The target is phage repressor protein C from Rikenellaceae, or possibly one domain of it: MREKQNNWQRIEAVIKWANMSTNYFARHIGLARGENLYQIKRGNNGISLDVADRIVAKFPQVDKLWLLTGEGQMFSDERTRGPQIPFYDVDVEHGLEHLEHLEPESNLILPPVGACDLAMSYTGRAMGALVPPGTVVLLKAVDRDAIIPGGEYAIVSRKIVTLRIVRAADEEGKVRLVAGDRENYDDILLKVSDIVAVYKVKGKLIINS

The starting design is a 67-residue minibinder: MSRPNVYLIYDGRSYVLTEDEFLYYIGFFPGDDGRRGGSSEEARRRSRRAYRRFKRRMERVREERER

Predicted complex (target, then binder):
Amino acid sequence: MREKQNNWQRIEAVIKWANMSTNYFARHIGLARGENLYQIKRGNNGISLDVADRIVAKFPQVDKLWLLTGEGQMFSDERTRGPQIPFYDVDVEHGLEHLEHLEPESNLILPPVGACDLAMSYTGRAMGALVPPGTVVLLKAVDRDAIIPGGEYAIVSRKIVTLRIVRAADEEGKVRLVAGDRENYDDILLKVSDIVAVYKVKGKLIINS
Amino acid sequence: MSRPNVYLIYDGRSYVLTEDEFLYYIGFFPGDDGRRGGSSEEARRRSRRAYRRFKRRMERVREERER
């Protein structure tokens, strides 16, 4: 926000971000009652160092200088703010067809990454070094008409759920699903009419260990 | 033994993340699921649990490959 927030607006921003009521927040940071916070709300008091210390002790992400003065940003590391990507710690080939029944394990905030619809684990071997087993793939749902040949996609079809490179097929109305490990995995010809959902692989988190 | 690194590949670029950076990104802050008020320590504990589960899954996959 370009306009400087007043003292209460900054406290309220933290309370709303924490998803608490004012009274619960007061107790959470170690105040016996919300009265101290209500005096700030009325404009009678500023934010004391004691209140600021209590808040930052419970929410160390909150920048103390911003809280006290309104200068700078609410969070001490702005570079970690960005779209939240729901992470489902289940395998793509077993989880995507049942996505509506899953709850995300956590959310990812990856500052270089724009909006994605979800993140999911890949434990298959068909993609070889391109997508090693254990990789977290960042997926965005796309129309099957938006497939760009040569791209990596998670394909949900009537018969299989798989992660492949998608290429054009010789036959009209089909696509060719190509593995990264072509030595050990044959191409799959798939009717476009059998495709239920398509997810573009926008990014990959590869764990080196 | 060095700490594990995470490689983020996105839009033709590679980024190297330390374990602490990865734990920060895959974990919850208070409020990153939108419904939960809680301490940053609780969010960090959830992140560590998620990371440990993910590491164990990865180790099992490696062991299966070597059999």
């Amino acid at each position: 926000m370009r306009e400087k927030q007043n003292n209460w607006q900054r406290i309220e921003a933290v309370i709303k971000w924490a998803n608490m009521s004012t009274n619960y927040f007061a107790r959470h940071i170690g105040l016996a009652r919300g009265e101290n916070l209500y005096q700030i709300k009325r404009g009678n008091n500023g934010i004391s160092l004691d209140v600021a210390d209590r808040i930052v002790a419970k929410f160390p992400q909150v920048d103390k200088l911003w809280l006290l003065t309104g200068e700078g940003q609410m969070f001490s590391d702005e570079r970690t703010r960005g779209p939240q990507i729901p992470f489902y710690d289940v395998d793509v080939e077993h989880g995507l067809e049942h996505l509506e029944h899953l709850e995300p394990e956590s959310n990812l905030i990856l500052p270089p990454v724009g909006a994605c619809d979800l993140a999911m684990s890949y434990t298959g071997r068909a993609m070889g070094a391109l997508v090693p087993p254990g990789t977290v793939v960042l997926l965005k749902a796309v129309d099957r008409d938006a497939i760009i040949p040569g791209g990596e996609y998670a394909i949900v079809s009537r018969k299989i759920v798989t992660l492949r490179i998608v290429r054009a097929a010789d036959e009209e109305g089909k696509v060719r699903l190509v593995a990264g490990d072509r030595e050990n995995y044959d191409d799959i010809l798939l009717k476009v009419s059998d495709i239920v959902a398509v997810y573009k692989v926008k990014g990959k988190l590869i764990i080196n260990s | 033994m060095s700490r594990p690194n995470v490689y983020l590949i996105y839009d033709g670029r590679s980024y190297v993340l330390t374990e602490d950076e990865f734990l920060y990104y895959i974990g919850f802050f208070p409020g990153d699921d939108g419904r939960r008020g809680g301490s940053s320590e609780e969010a960090r504990r959830r992140s560590r649990r998620a990371y440990r589960r993910f590491k164990r899954r990865m180790e099992r996959v490696r062991e299966e490959r070597e059999r």

The target site includes strand residues E105–I109 and K202–N208, with loop residues such as P111, V113, T123, R125 and P133. All structures and outcomes here are computed, and only experiments could confirm them. Each round mutates the incumbent, the best binder so far.

What do N5→R and Y10→L in the binder's first strand do, together with S39→D in a loop? The starting design cannot be reliably placed on the target, so its contacts are unknown. Predicted binding is weaker. The variant's placement is just as uncertain, leaving no contacts to explain why.

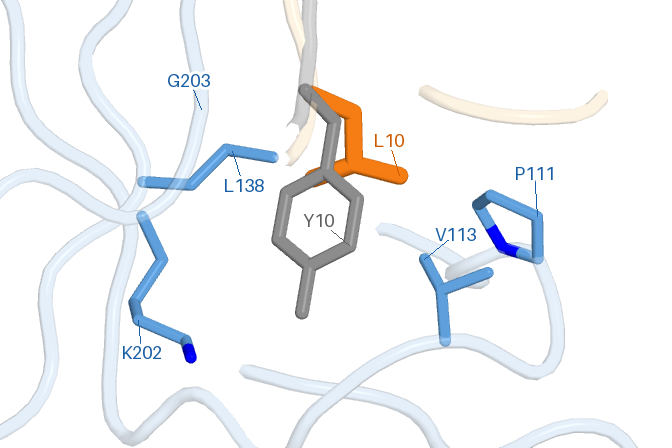
Y10→L near target P111, V113 and L138, with the old side chain gray, the new one orange and target residues blue. Here and below, any dashes link polar atoms that lie close in one sampled model; only those that persist from model to model count as bonds in the text.

How does the same strand take the larger side chains of V6→M and Y7→W? Neither original has a known partner. The pair is predicted to be tolerated, with essentially no change. No dependable interface emerges, and the incumbent stays.

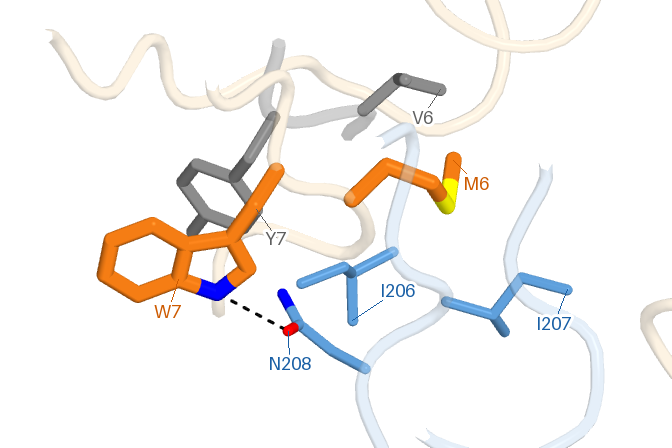
Y7→W and V6→M beside target I206, I207 and N208.

What about Y10→G and L17→N in the strands, with I26→K in the first helix? All replace bulky residues whose contacts are unknown. The variant comes out behind in the prediction, its position still unresolved. Losing hydrophobic side chains might unsettle the binder's fold.

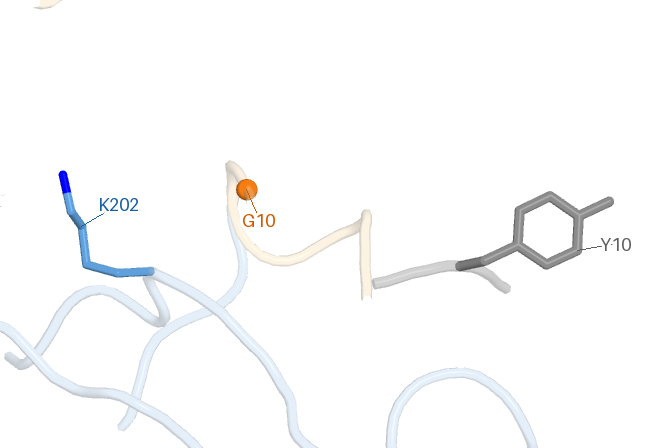
Y10→G near target K202.

What follows from I9→Y in the first strand, Y25→F in the first helix and F29→L in a loop? Again, no partners can be assigned. Predicted binding is about level. These largely hydrophobic exchanges leave the placement unclear and are not kept.

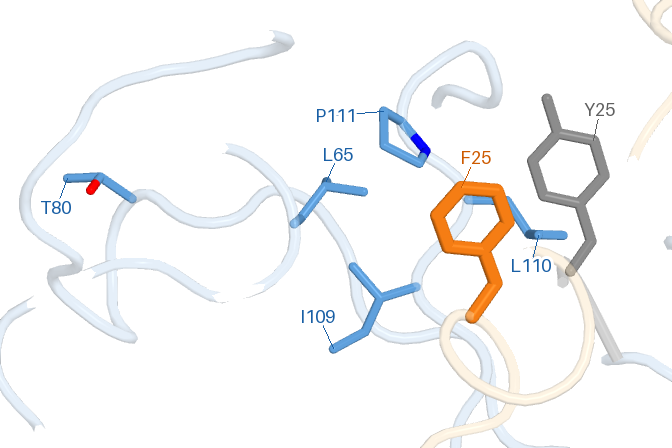
Y25→F with target I109, L110 and P111.

How do L8→K in the first strand and V61→T in the second helix fare? Both make a hydrophobic position of unknown contacts more polar. The pair is predicted to be damaging, and with no trustworthy model of the complex, the cause stays open.

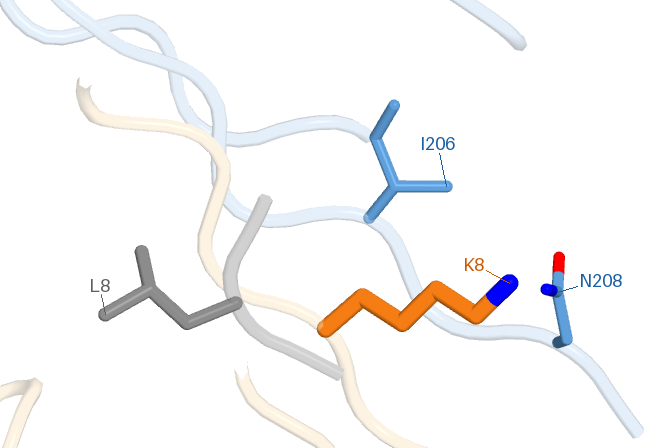
L8→K near target I206 and N208.

What happens with L8→M, plus R52→L and R65→Y in the second helix? The originals have no established contacts. Predicted binding is far stronger, and this becomes the incumbent, now with a credible position on the target. M8 rests against target N19 and L205. Y65 lies against target R125 and P133 and makes a backbone hydrogen bond with R125, while L52 has no lasting partner. Flexible methionine and a flat aromatic ring may anchor separate ends of the site, though no mutation can be credited alone.

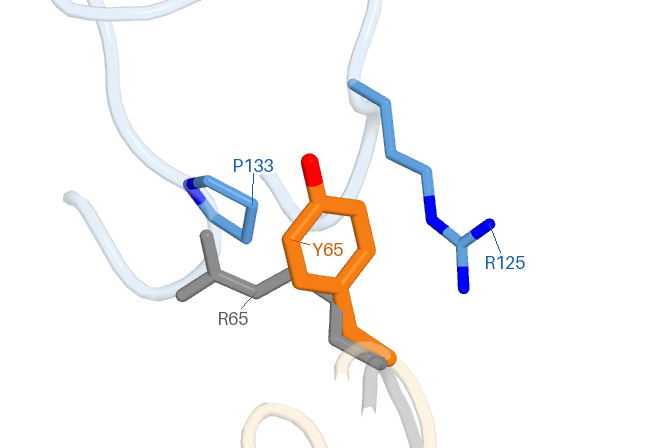
R65→Y beside target R125 and P133.

What comes of E21→M in the first helix, D33→S in a loop and R44→N in the second helix? E21 forms a salt bridge with target K16, and D33 has no regular contact. R44 pairs with target E78 but sits near the like charge of target R81. The variant comes out ahead in the prediction and takes over. None of the new residues holds the target, but binder V6 gains target I207, and binder M8 and Y10 gain target P111. Shedding peripheral charges may relieve repulsion and let the strand settle.

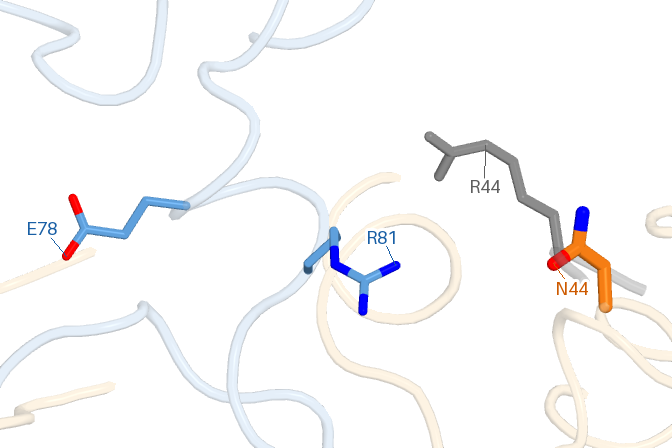
R44→N with target E78 and R81.

How does the binder respond to I9→E, with G27→A and F29→N in the loop after the first helix? I9 hydrogen-bonds backbone to backbone with target K204, and G27 grazes target N107 and L108. F29 bonds to the backbone of target N107 and leans on target I109. Predicted binding is much weaker. E9 adds a salt bridge to K204 and A27 takes over the N107 bond, but N29 lets go of I109. The binder shifts, and its M8 and Y10 leave target P111. The new charge pair seems unable to repay the lost hydrophobic contact.

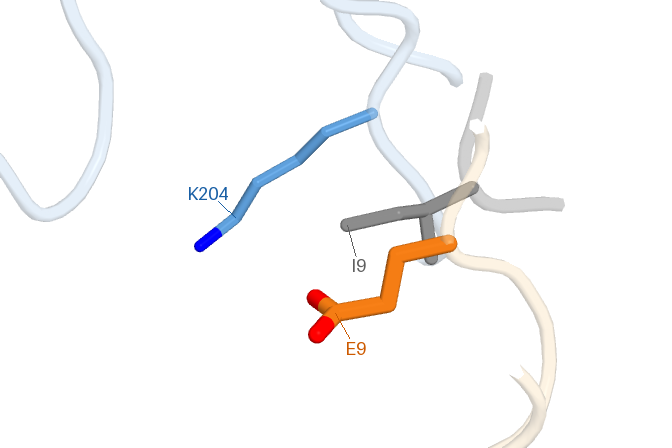
I9→E beside target K204.

What is the effect of Y10→A with V61→K? Y10 nestles among target L110, P111, V113, C116, L138 and K202, hydrogen-bonding to the V113 backbone. V61 touches target T123. The pair is predicted to be very damaging. K61 still reaches T123, but A10 keeps only V113, and the binder moves. Alanine is probably too small for this pocket, although the lysine may also contribute.

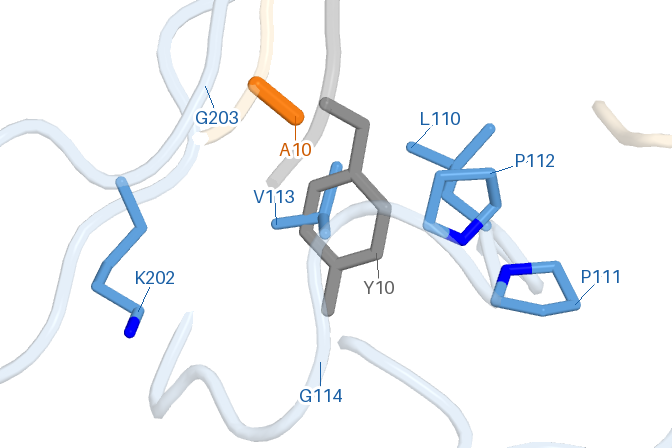
Y10→A among target L110, P111, V113 and K202.

And if lysine goes in through Y10→K, R13→K and R35→K? Y10 fills the pocket just described, while R13 in the second strand skims target V113 and R35 in a loop skims target T80. This variant falls far behind in the prediction and can no longer be placed reliably. The arginine swaps preserve charge, so the likeliest cause is a charged group facing a mostly hydrophobic pocket.

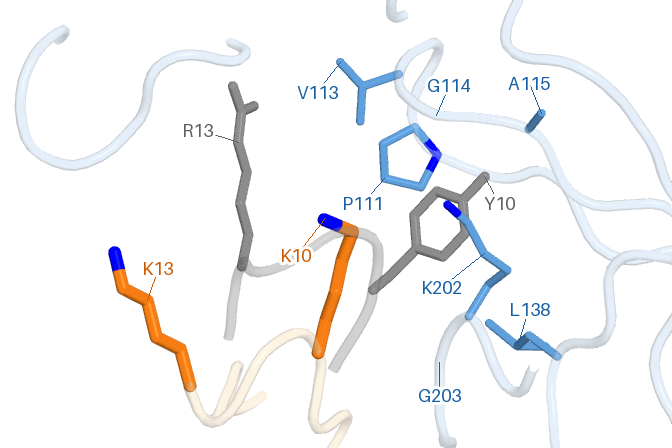
Y10→K and R13→K near target P111, V113 and L138.

Where do Y7→T and the loop mutation D32→T lead? Y7 lies against target I206 and shares a backbone hydrogen bond with it; D32 has no consistent partner. The pair is predicted to be advantageous and becomes the incumbent. T7 keeps the backbone bond and adds a hydrogen bond to target N208, as does binder N5, while T32 stays unengaged. Threonine favors strands and offers a hydroxyl, which plausibly suits this spot better than the rings of tyrosine or tryptophan.

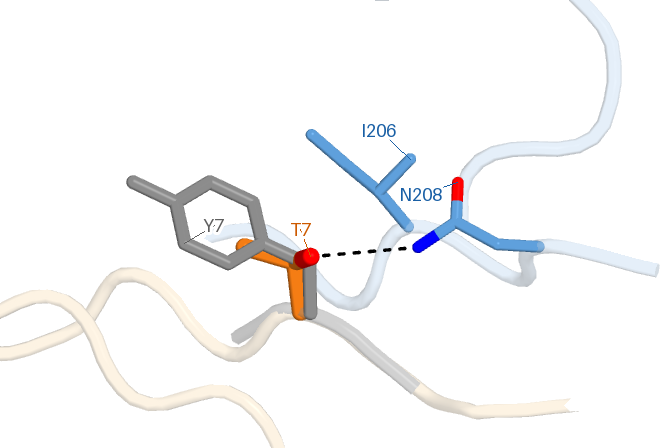
Y7→T beside target I206 and N208.

What do G31→I in a loop and M58→Y and R62→K in the second helix bring? G31 brushes target N107, M58 fits against target T123 and G134, and R62 contacts target P133 and hydrogen-bonds to its backbone. Predicted binding is far weaker. I31 meets target P104, S106 and N107, but Y58 turns to target I207 and K62 disengages. In the shifted complex, binder Y10 loses target L110 and P111. Added bulk and the missing arginine bond may together dislodge the binder.

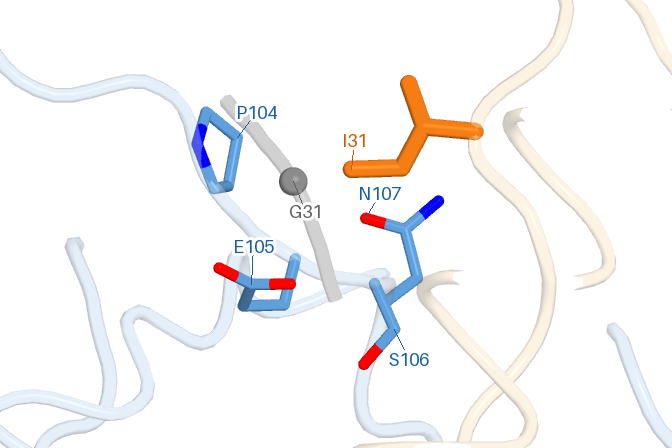
G31→I with target P104, S106 and N107.

How do N5→R and V61→K behave together? N5 holds target N208 through backbone and side-chain hydrogen bonds, and V61 sits against target T123. They come out well behind in the prediction. R5 keeps only the backbone bond. K61 gains a salt bridge to target D89, yet the binder slides and its Y10 loses target L110 and P111. Both mutations have also appeared in other losing variants, so long, positive side chains may fit poorly at either position.

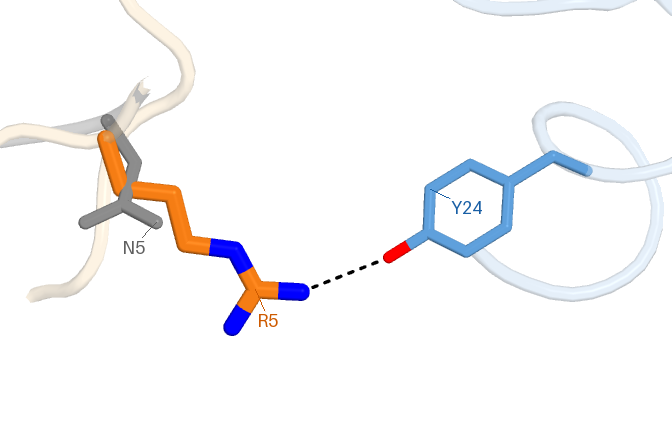
N5→R with target Y24.

What about D20→E and Y25→A in the first helix? D20 has no stable contact, and Y25 only just reaches target I109. The prediction marks the pair as highly damaging. E20 remains free, while A25 bonds to the backbone of target I109 and touches target L110. The binder shifts, pulling its Y10 off L110 and target P111. Since phenylalanine at 25 was tolerated earlier, a ring there may support the binder's shape.

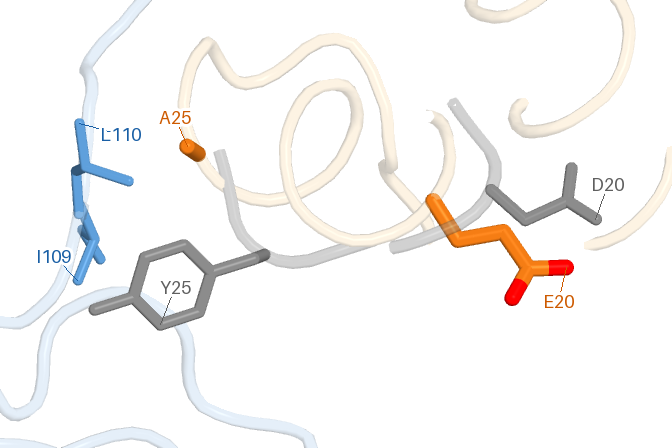
Y25→A and D20→E with target I109 and L110.

What results from the loop mutations R3→K, D11→N and P30→L? R3 has no persistent partner, D11 lightly touches target V113 and K202, and P30 grazes target S106. Predicted binding is weaker. The replacements make only glancing contact or none, yet the binder moves and its Y10 again loses target L110 and P111. The local contacts do not explain this; altered loop shape might.

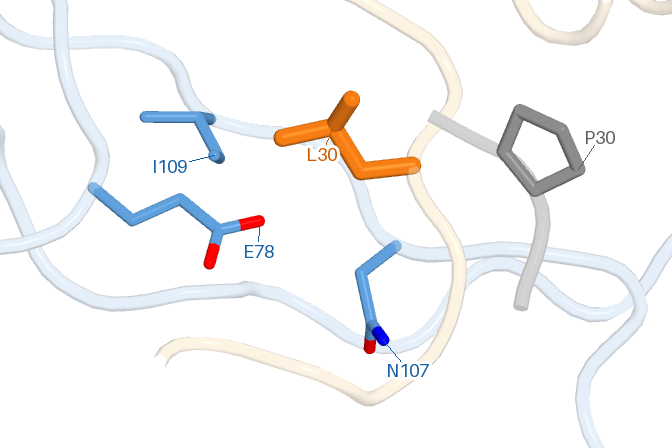
P30→L near target E78, N107 and I109.

How does D11→N fare alongside P4→Y and V6→I? D11 has the same faint contacts, P4 in the opening loop skims target N208 and S209, and V6 rests on target L205. The variant lands far behind in the prediction. Y4 reaches target M20 and Y24, I6 switches to target I207, and N11 still brushes target K202. Binder N5 loses its side-chain bond to N208, and binder Y10 loses target L110. The new contacts may draw the strand out of alignment.

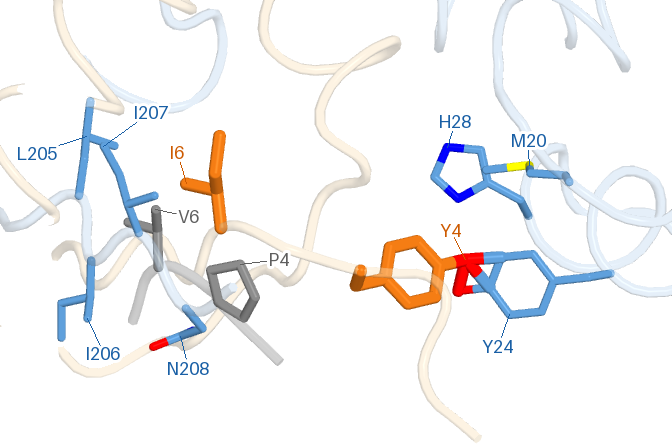
V6→I and P4→Y with target M20, Y24, L205 and I207.

The best design overall comes from the Y7→T round. It carries Y7→T, L8→M, E21→M, D32→T, D33→S, R44→N, R52→L and R65→Y, and its predicted binding is far stronger than the start's: MSRPNVTMIYDGRSYVLTEDMFLYYIGFFPGTSGRRGGSSEEANRRSRRAYLRFKRRMERVREEYER

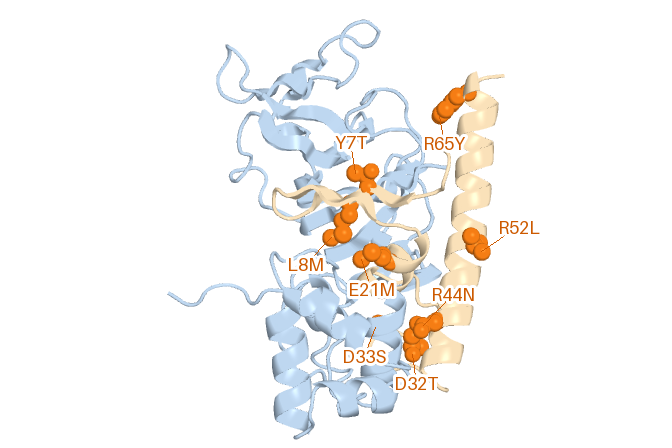
The final complex, with the target pale blue, the binder pale orange and side chains that differ from the start as orange spheres.

The predictions favor a binder strand that pairs through positions 5, 7 and 9 with the backbone of target N208, I206 and K204. Small polar N5 and T7 suit target N208, and hydrophobic V6 and M8 cover target L205. Position 10 appears to want tyrosine, whose ring fills the pocket around target L110, P111, V113 and L138 while its hydroxyl bonds to the backbone.

Hydrophobic binder residues I26, F28 and F29 line target L108 and I109. On the second helix, F54 meets target F87, V136 and I207, M58 and V61 cover target T123, and R62 and Y65 hold target P133. Binder R53 and R57 pair with target E105 and D89. Several of these positions were never varied, and none was varied alone.

The predictions disfavor lysine at binder positions 8, 10 and 61, and the loss of rings at 10 and 25. They also caution against added bulk or salt bridges that come at the price of shifting Y10 in its pocket.